User: The target is a DUF1934 domain-containing protein from Bacillaceae.

Target sequence: MNGEKESYELKLSGQFYEKSSGFFLKYDEVQEEGTIHTIVKFSQNEALILRSGAVKMRLPFHVDEQQNGSYDSPYGALLLSTQTNTLVHECTYNEQTVQGMLKLNYNLLMQESPVGTYRMNITFQGA

Starting minibinder: NDFEAPFVLDKDSTLGFDEKALKSIYAKQFKKYIKDPGELEKYVYKLYLIFVATQLAESAALFERNQKGGTKRRRSQ

Predicted starting complex, target first:
């Protein structure tokens, strides 16, 4: 992929949920342009990143097949697609604490053109 | 009841992105609305910054300031 490479570390607080459909991380990211509400859902072979507020974006992931999502621009939704290279996660908890990790590497396409490669490592633990 | 708990996370991300490809997509989308080439280019650059900053969970202004350095960035909330 021809482009820029950047590395970022983000530390923040949020809320963890376990539901029948999988694990959820819910957190807010305060930016100059407004707050972005992020939900990261993950289960065995799938993940989903939802962003709302200052932006609106849906990124689904599956270990075995390309997935299609969206990014809302002022003039309409743009097609996003993900090609997942790595999706690994672990989550353990009891009534008092939670800890876990999510590793997600993928290629991103916009309007069917490759626009980037992404590697994301999250570790989380009870506050 | 389902389980829920507060958490603290540490996210470490590495992004390789294609600025030319992103700008080309935005330029194609907006050239019918913005006829002046200079204004189109400025608007397209802004949209590129916002999109990449969204992937980083970071402000577009902070991303723009830091992209030339390539230095690892840290942020807490």
């Amino acid at each position: 992929m021809n482009g820029e490479k950047e590395s970022y570390e983000l530390k923040l607080s949020g809320q963890f949920y376990e539901k029948s459909s999988g694990f959820f991380l819910k957190y807010d990211e305060v930016q100059e342009e407004g707050t972005i509400h992020t939900i990261v859902k993950f289960s065995q072979n799938e993940a989903l990143i939802l962003r709302s507020g200052a932006v609106k974006m849906r990124l689904p992931f599956h270990v075995d097949e390309q997935q299609n999502g969206s990014y809302d621009s002022p003039y309409g939704a743009l097609l996003l697609s993900t090609q997942t290279n790595t999706l690994v996660h672990e989550c353990t908890y009891n009534e008092q604490t939670v800890q876990g990790m999510l590793k997600l590497n993928y290629n991103l396409l916009m309007q069917e053109s490759p626009v980037g490669t992404y590697r994301m490592n999250i570790t989380f633990q009870g506050a | 009841n389902d389980f829920e708990a507060p958490f603290v996370l540490d996210k470490d991300s590495t992004l390789g992105f294609d600025e030319k490809a992103l700008k080309s997509i935005y330029a194609k989308q907006f050239k019918k609305y913005i006829k002046d080439p200079g204004e189109l280019e400025k608007y397209v650059y802004k949209l590129y910054l916002i999109f990449v900053a969204t992937q980083l969970a970071e402000s577009a202004a902070l991303f723009e300031r830091n992209q030339k350095g390539g230095t690892k960035r840290r942020r807490s909330q």

Advisor: All structures and outcomes here are computed predictions, untested by experiment.

User: The first round changes binder phenylalanine 51 to serine and serine 59 to threonine. Phe51 rests against the target's Met57, Tyr71, Leu108 and Met110, while Ser59 hardly makes contact. Is this a weaker binder?

Advisor: Yes, it is predicted to be far weaker, with no reliable pose. Removing a ring from that hydrophobic patch is the likely cause, though the substitutions aren't separated.

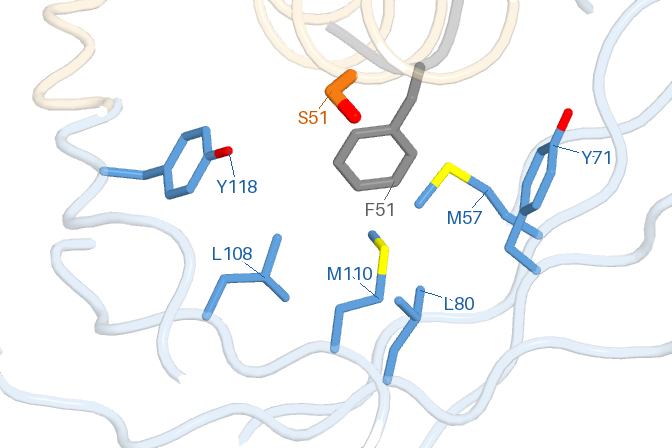
Phenylalanine 51 to serine, old side chain gray and new orange, with target residues including Met57, Tyr71 and Met110 in blue. Only one of the repeated predictions is pictured each time, with dashes for its possible hydrogen bonds; some don't hold up in repeat predictions, and the text doesn't count them.

User: Binder Ala57 touches target Glu29, and binder Glu58 meets target Tyr8 and Gln31. Should I worry about alanine 57 to aspartate with glutamate 58 to isoleucine?

Advisor: No, predicted binding improves, and this becomes the baseline. Asp57 hydrogen-bonds to target Tyr27 and forms a salt bridge with target Arg51, while Ile58 lies against target Tyr8 and Leu10. Either the charge pairing or the nonpolar packing could be responsible.

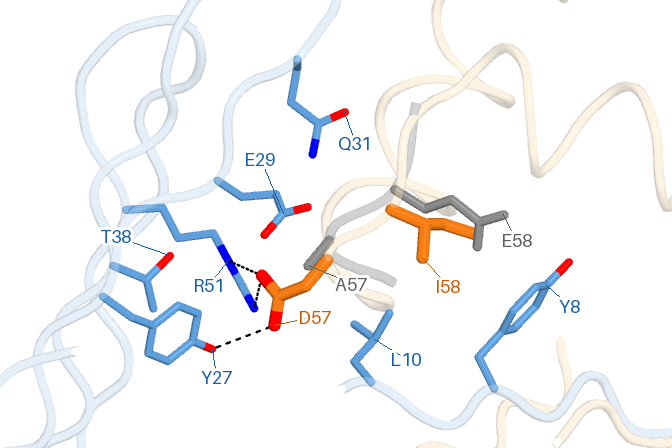
Alanine 57 to aspartate and glutamate 58 to isoleucine, with target Tyr8, Leu10, Tyr27 and Arg51.

User: Binder Lys11 hydrogen-bonds to target Tyr118, near the target's positive Arg51. Which way does lysine 11 to arginine push binding?

Advisor: Predicted binding stays put, so Lys11 remains. Arginine makes the same contacts and presumably feels the same repulsion.

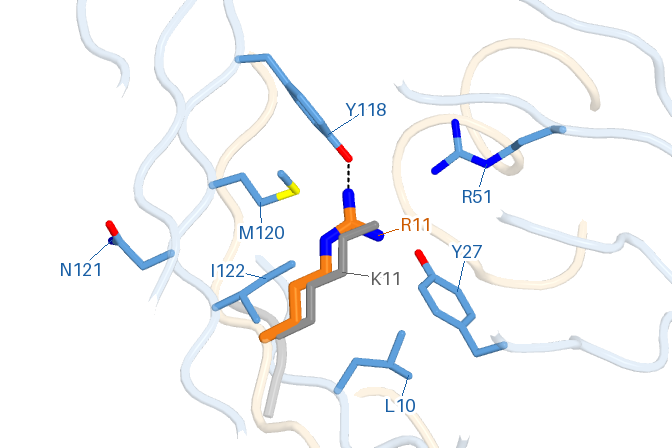
Lysine 11 to arginine, with target Arg51, Tyr118 and Met120.

User: What do phenylalanine 7 to alanine and phenylalanine 17 to tyrosine do to the complex? Binder strand residue Phe7 contacts target Gly14, Gln15, Phe16 and Leu25; Phe17 only grazes the target.

Advisor: They greatly weaken it in the prediction and are dropped. No dependable pose emerges. Lost Phe7 packing may matter, but this pair cannot establish that.

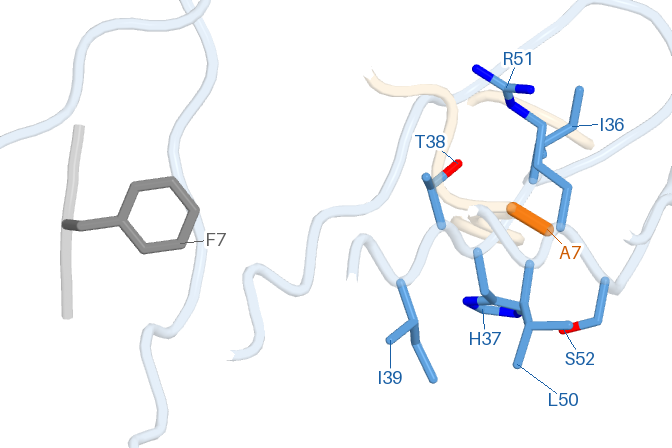
Phenylalanine 7 to alanine, overlaid on the earlier design's pose, with target Ile36, Thr38 and Arg51.

User: Binder Gly16 pairs its backbone with target Thr117. Does glycine 16 to glutamate weaken binding?

Advisor: It is predicted to strengthen it, in fact, and joins the baseline. Glu16 keeps the pairing and reaches target Lys5, whose positive charge probably suits it.

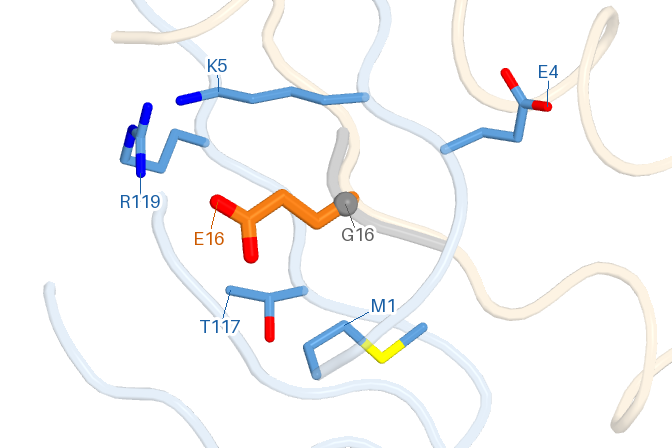
Glycine 16 to glutamate, with target Lys5 and Thr117.

User: Might phenylalanine 7 to alanine alone wreck binding? The ring still lies against target Phe16 and Leu25.

Advisor: Yes, binding is predicted to worsen sharply, so Phe7 stays. The variant finds no convincing pose, suggesting that this baseline depends on the ring.

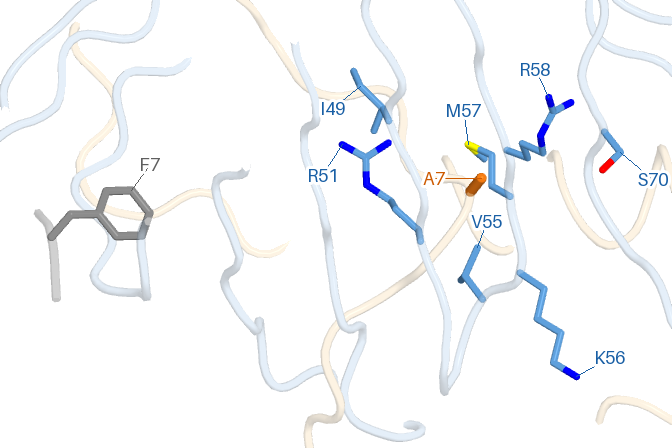
Phenylalanine 7 to alanine, overlaid on the earlier design's pose, with target Arg51, Val55 and Met57.

User: Where do asparagine 1 to aspartate and alanine 21 to glycine push binding? Binder Asn1 brushes target Glu18, and binder Ala21 skims target Pro114 and Val115.

Advisor: Nowhere much, by prediction, and neither is kept. Asp1 remains peripheral and Gly21 has no lasting contact, so little seems at stake.

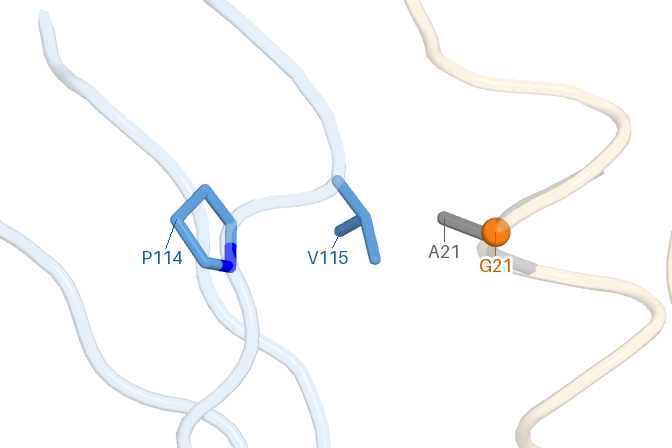
Alanine 21 to glycine, with target Pro114 and Val115.

User: Leu47, in the binder's second helix, scarcely reaches target Tyr71. What does leucine 47 to glutamate do to the complex?

Advisor: It strengthens the modelled complex and enters the baseline. Glu47 rests against target Pro74, binder Gln29 gains a hydrogen bond to target Tyr75's backbone, and binder Gln55 meets target Met57. The helices may sit more snugly as a result.

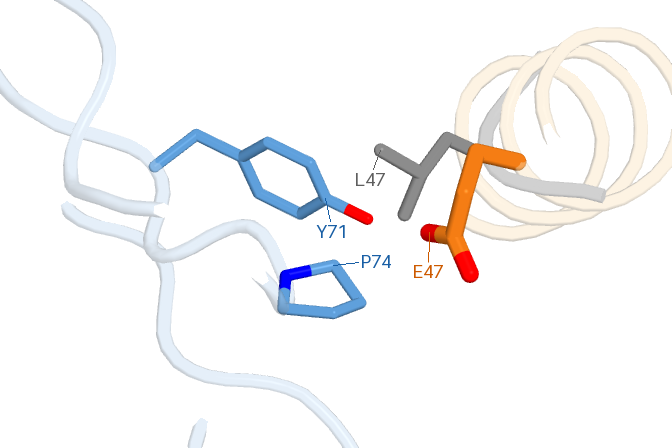
Leucine 47 to glutamate, with target Tyr71 and Pro74.

User: Binder Tyr33 leans on target Tyr75. Does tyrosine 33 to arginine make a weaker binder?

Advisor: Not weaker, just about equivalent in the prediction, so Tyr33 stays. Arginine leans on the same ring, suggesting this contact needs no aromatic partner.

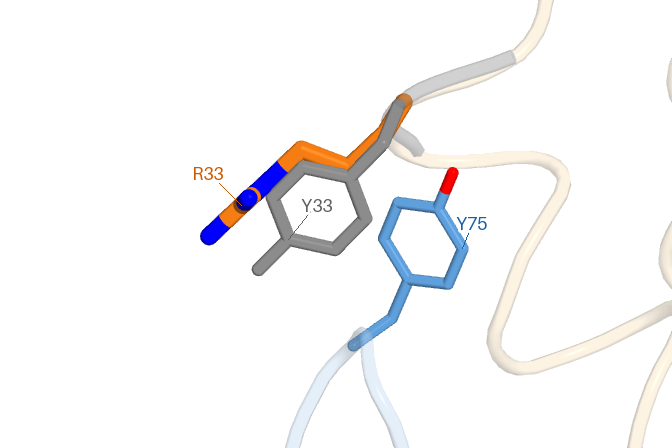
Tyrosine 33 to arginine, with target Tyr75.

User: Should I worry about leucine 9 to aspartate with leucine 56 to valine? Binder Leu9 sits among target Leu12, Tyr27, Ile122 and Phe124; binder Leu56 touches target Tyr8.

Advisor: Yes, predicted binding falls steeply, and both are discarded. The pose changes: Asp9 has no stable contact, while Val56 touches target Tyr8 and Leu10. The cost of burying a charge at position 9 is the likelier cause, though it isn't isolated.

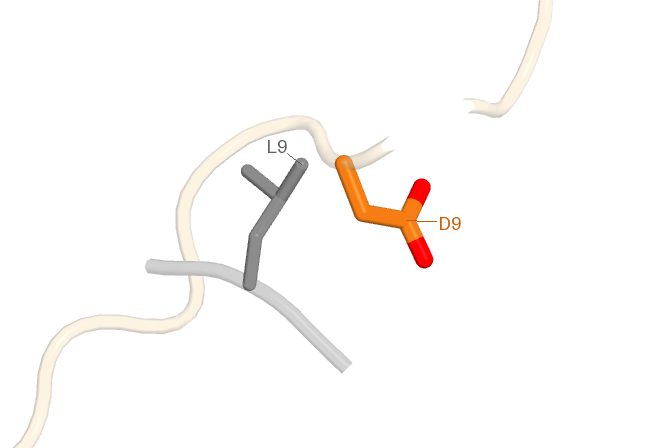
Leucine 9 to aspartate, with the old binder overlaid on the new pose and no target residue near enough to draw.

User: Binder Ile50 lightly touches target Glu33, Val55 and Tyr71. Which way does isoleucine 50 to valine move binding?

Advisor: Computed binding holds level, and the baseline stands. Valine still grazes target Val55 and Tyr71, so the missing methyl group probably contributes little.

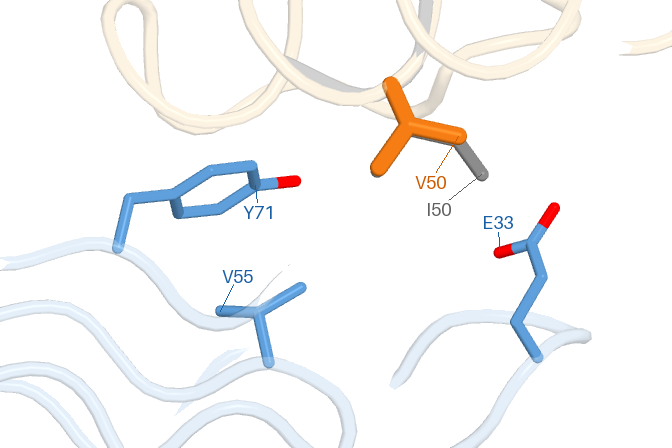
Isoleucine 50 to valine, with target Glu33, Val55 and Tyr71.

User: What does tyrosine 43 to glutamine do to the complex? Binder Tyr43 just brushes target Tyr75.

Advisor: Nothing notable is predicted, and it isn't kept. Gln43 makes no persistent contact, consistent with a marginal position.

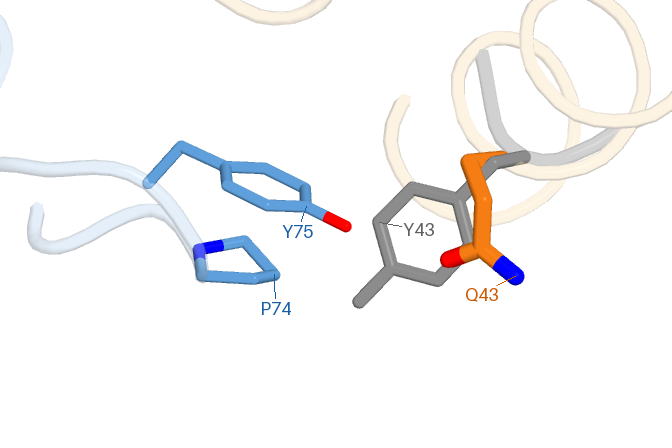
Tyrosine 43 to glutamine, with target Pro74 and Tyr75.

User: On the present baseline, binder Phe7 contacts target Gly14, Gln15, Phe16 and Leu25. Does phenylalanine 7 to alanine weaken this binder?

Advisor: No, here it is predicted to bind more strongly, and it becomes the baseline. Ala7 keeps the backbone bond to target Gly14 and touches target Gln15. Binder Leu9 now reaches target Leu25, and binder Ala5 meets target Gly126 and Ala127. Only Glu47 distinguishes this from the sixth round's variant, so it may steady the pose enough to make the ring dispensable. The contacts don't fully explain the reversal.

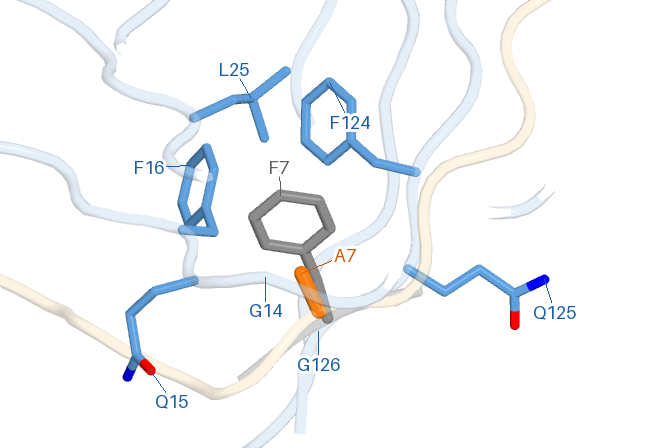
Phenylalanine 7 to alanine, with target Gly14, Gln15, Phe16 and Leu25.

User: Binder loop residue Ile34 touches target Tyr75. Could isoleucine 34 to tyrosine spoil binding?

Advisor: No, it seems to leave predicted binding alone, so Ile34 stays. Tyr34 adds a hydrogen bond to target Tyr75, perhaps merely replacing one with water.

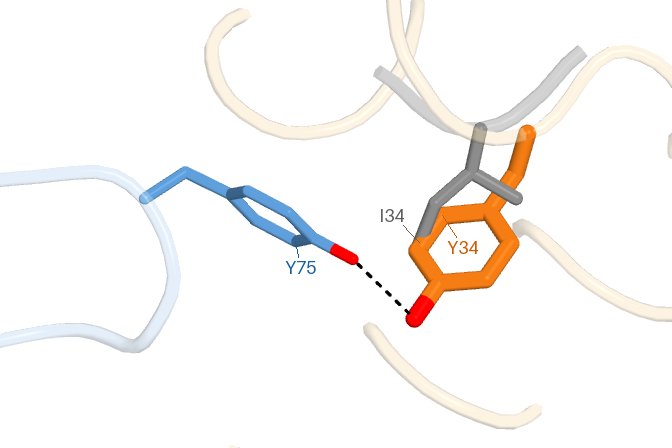
Isoleucine 34 to tyrosine, with target Tyr75.

User: In which direction do asparagine 1 to aspartate and leucine 56 to methionine push binding? Binder Asn1 has no regular partner, and binder Leu56 rests on target Tyr8.

Advisor: Far downward in the prediction, leaving no trustworthy pose, so neither is kept. Asp1 appears harmless in an earlier pair, which points tentatively to methionine fitting poorly.

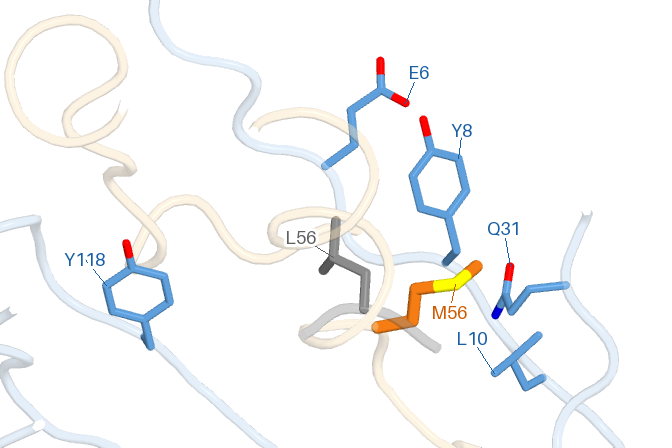
Leucine 56 to methionine, with target Glu6, Tyr8 and Leu10.

User: Binder Asp57 bonds with target Tyr27 and Arg51. What does aspartate 57 to phenylalanine do to the complex?

Advisor: It greatly weakens the modelled complex, so Asp57 stays. Phenylalanine touches both residues but loses the hydrogen bond and salt bridge, which packing apparently cannot replace.

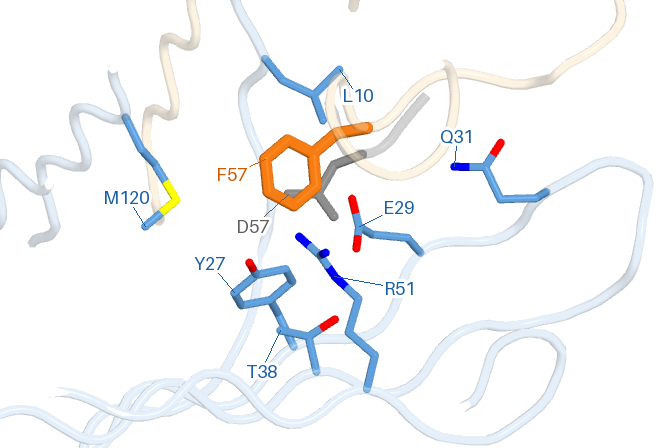
Aspartate 57 to phenylalanine, with target Tyr27 and Arg51.

User: Which design ranks best overall?

Advisor: This one: NDFEAPAVLDKDSTLEFDEKALKSIYAKQFKKYIKDPGELEKYVYKEYLIFVATQLDISAALFERNQKGGTKRRRSQ

It carries Ala7, Glu16, Glu47, Asp57 and Ile58, and is predicted to bind far better than the start, with a confidently modelled interface.

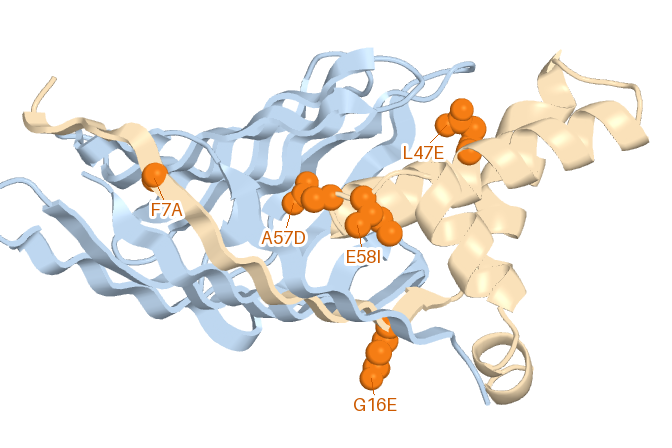
The final complex, target pale blue and binder pale orange, with side chains that differ from the start as orange spheres.

User: What does this target want from a binder?

Advisor: The predictions favor a long strand pairing its backbone with the target's first and last strands, supported by helices. They point to hydrophobic binder residues at three sites, each probed only in paired substitutions: Leu9 against target Ile122 and Phe124, Phe51 against target Met57 and Leu108, and Leu56 against target Tyr8.

They also favor well-placed acidic residues on the binder: Glu16 beside target Lys5, Glu47 beside target Pro74, and Asp57 facing target Tyr27 and Arg51, accompanied by nonpolar binder Ile58. Alanine at binder position 7 is favored only with Glu47 present.

The predictions argue against phenylalanine at binder position 57 and, less certainly, a charge at 9, a small polar residue at 51 or methionine at 56. The substitutions tried at 11, 21, 33, 34, 43 and 50 offer little.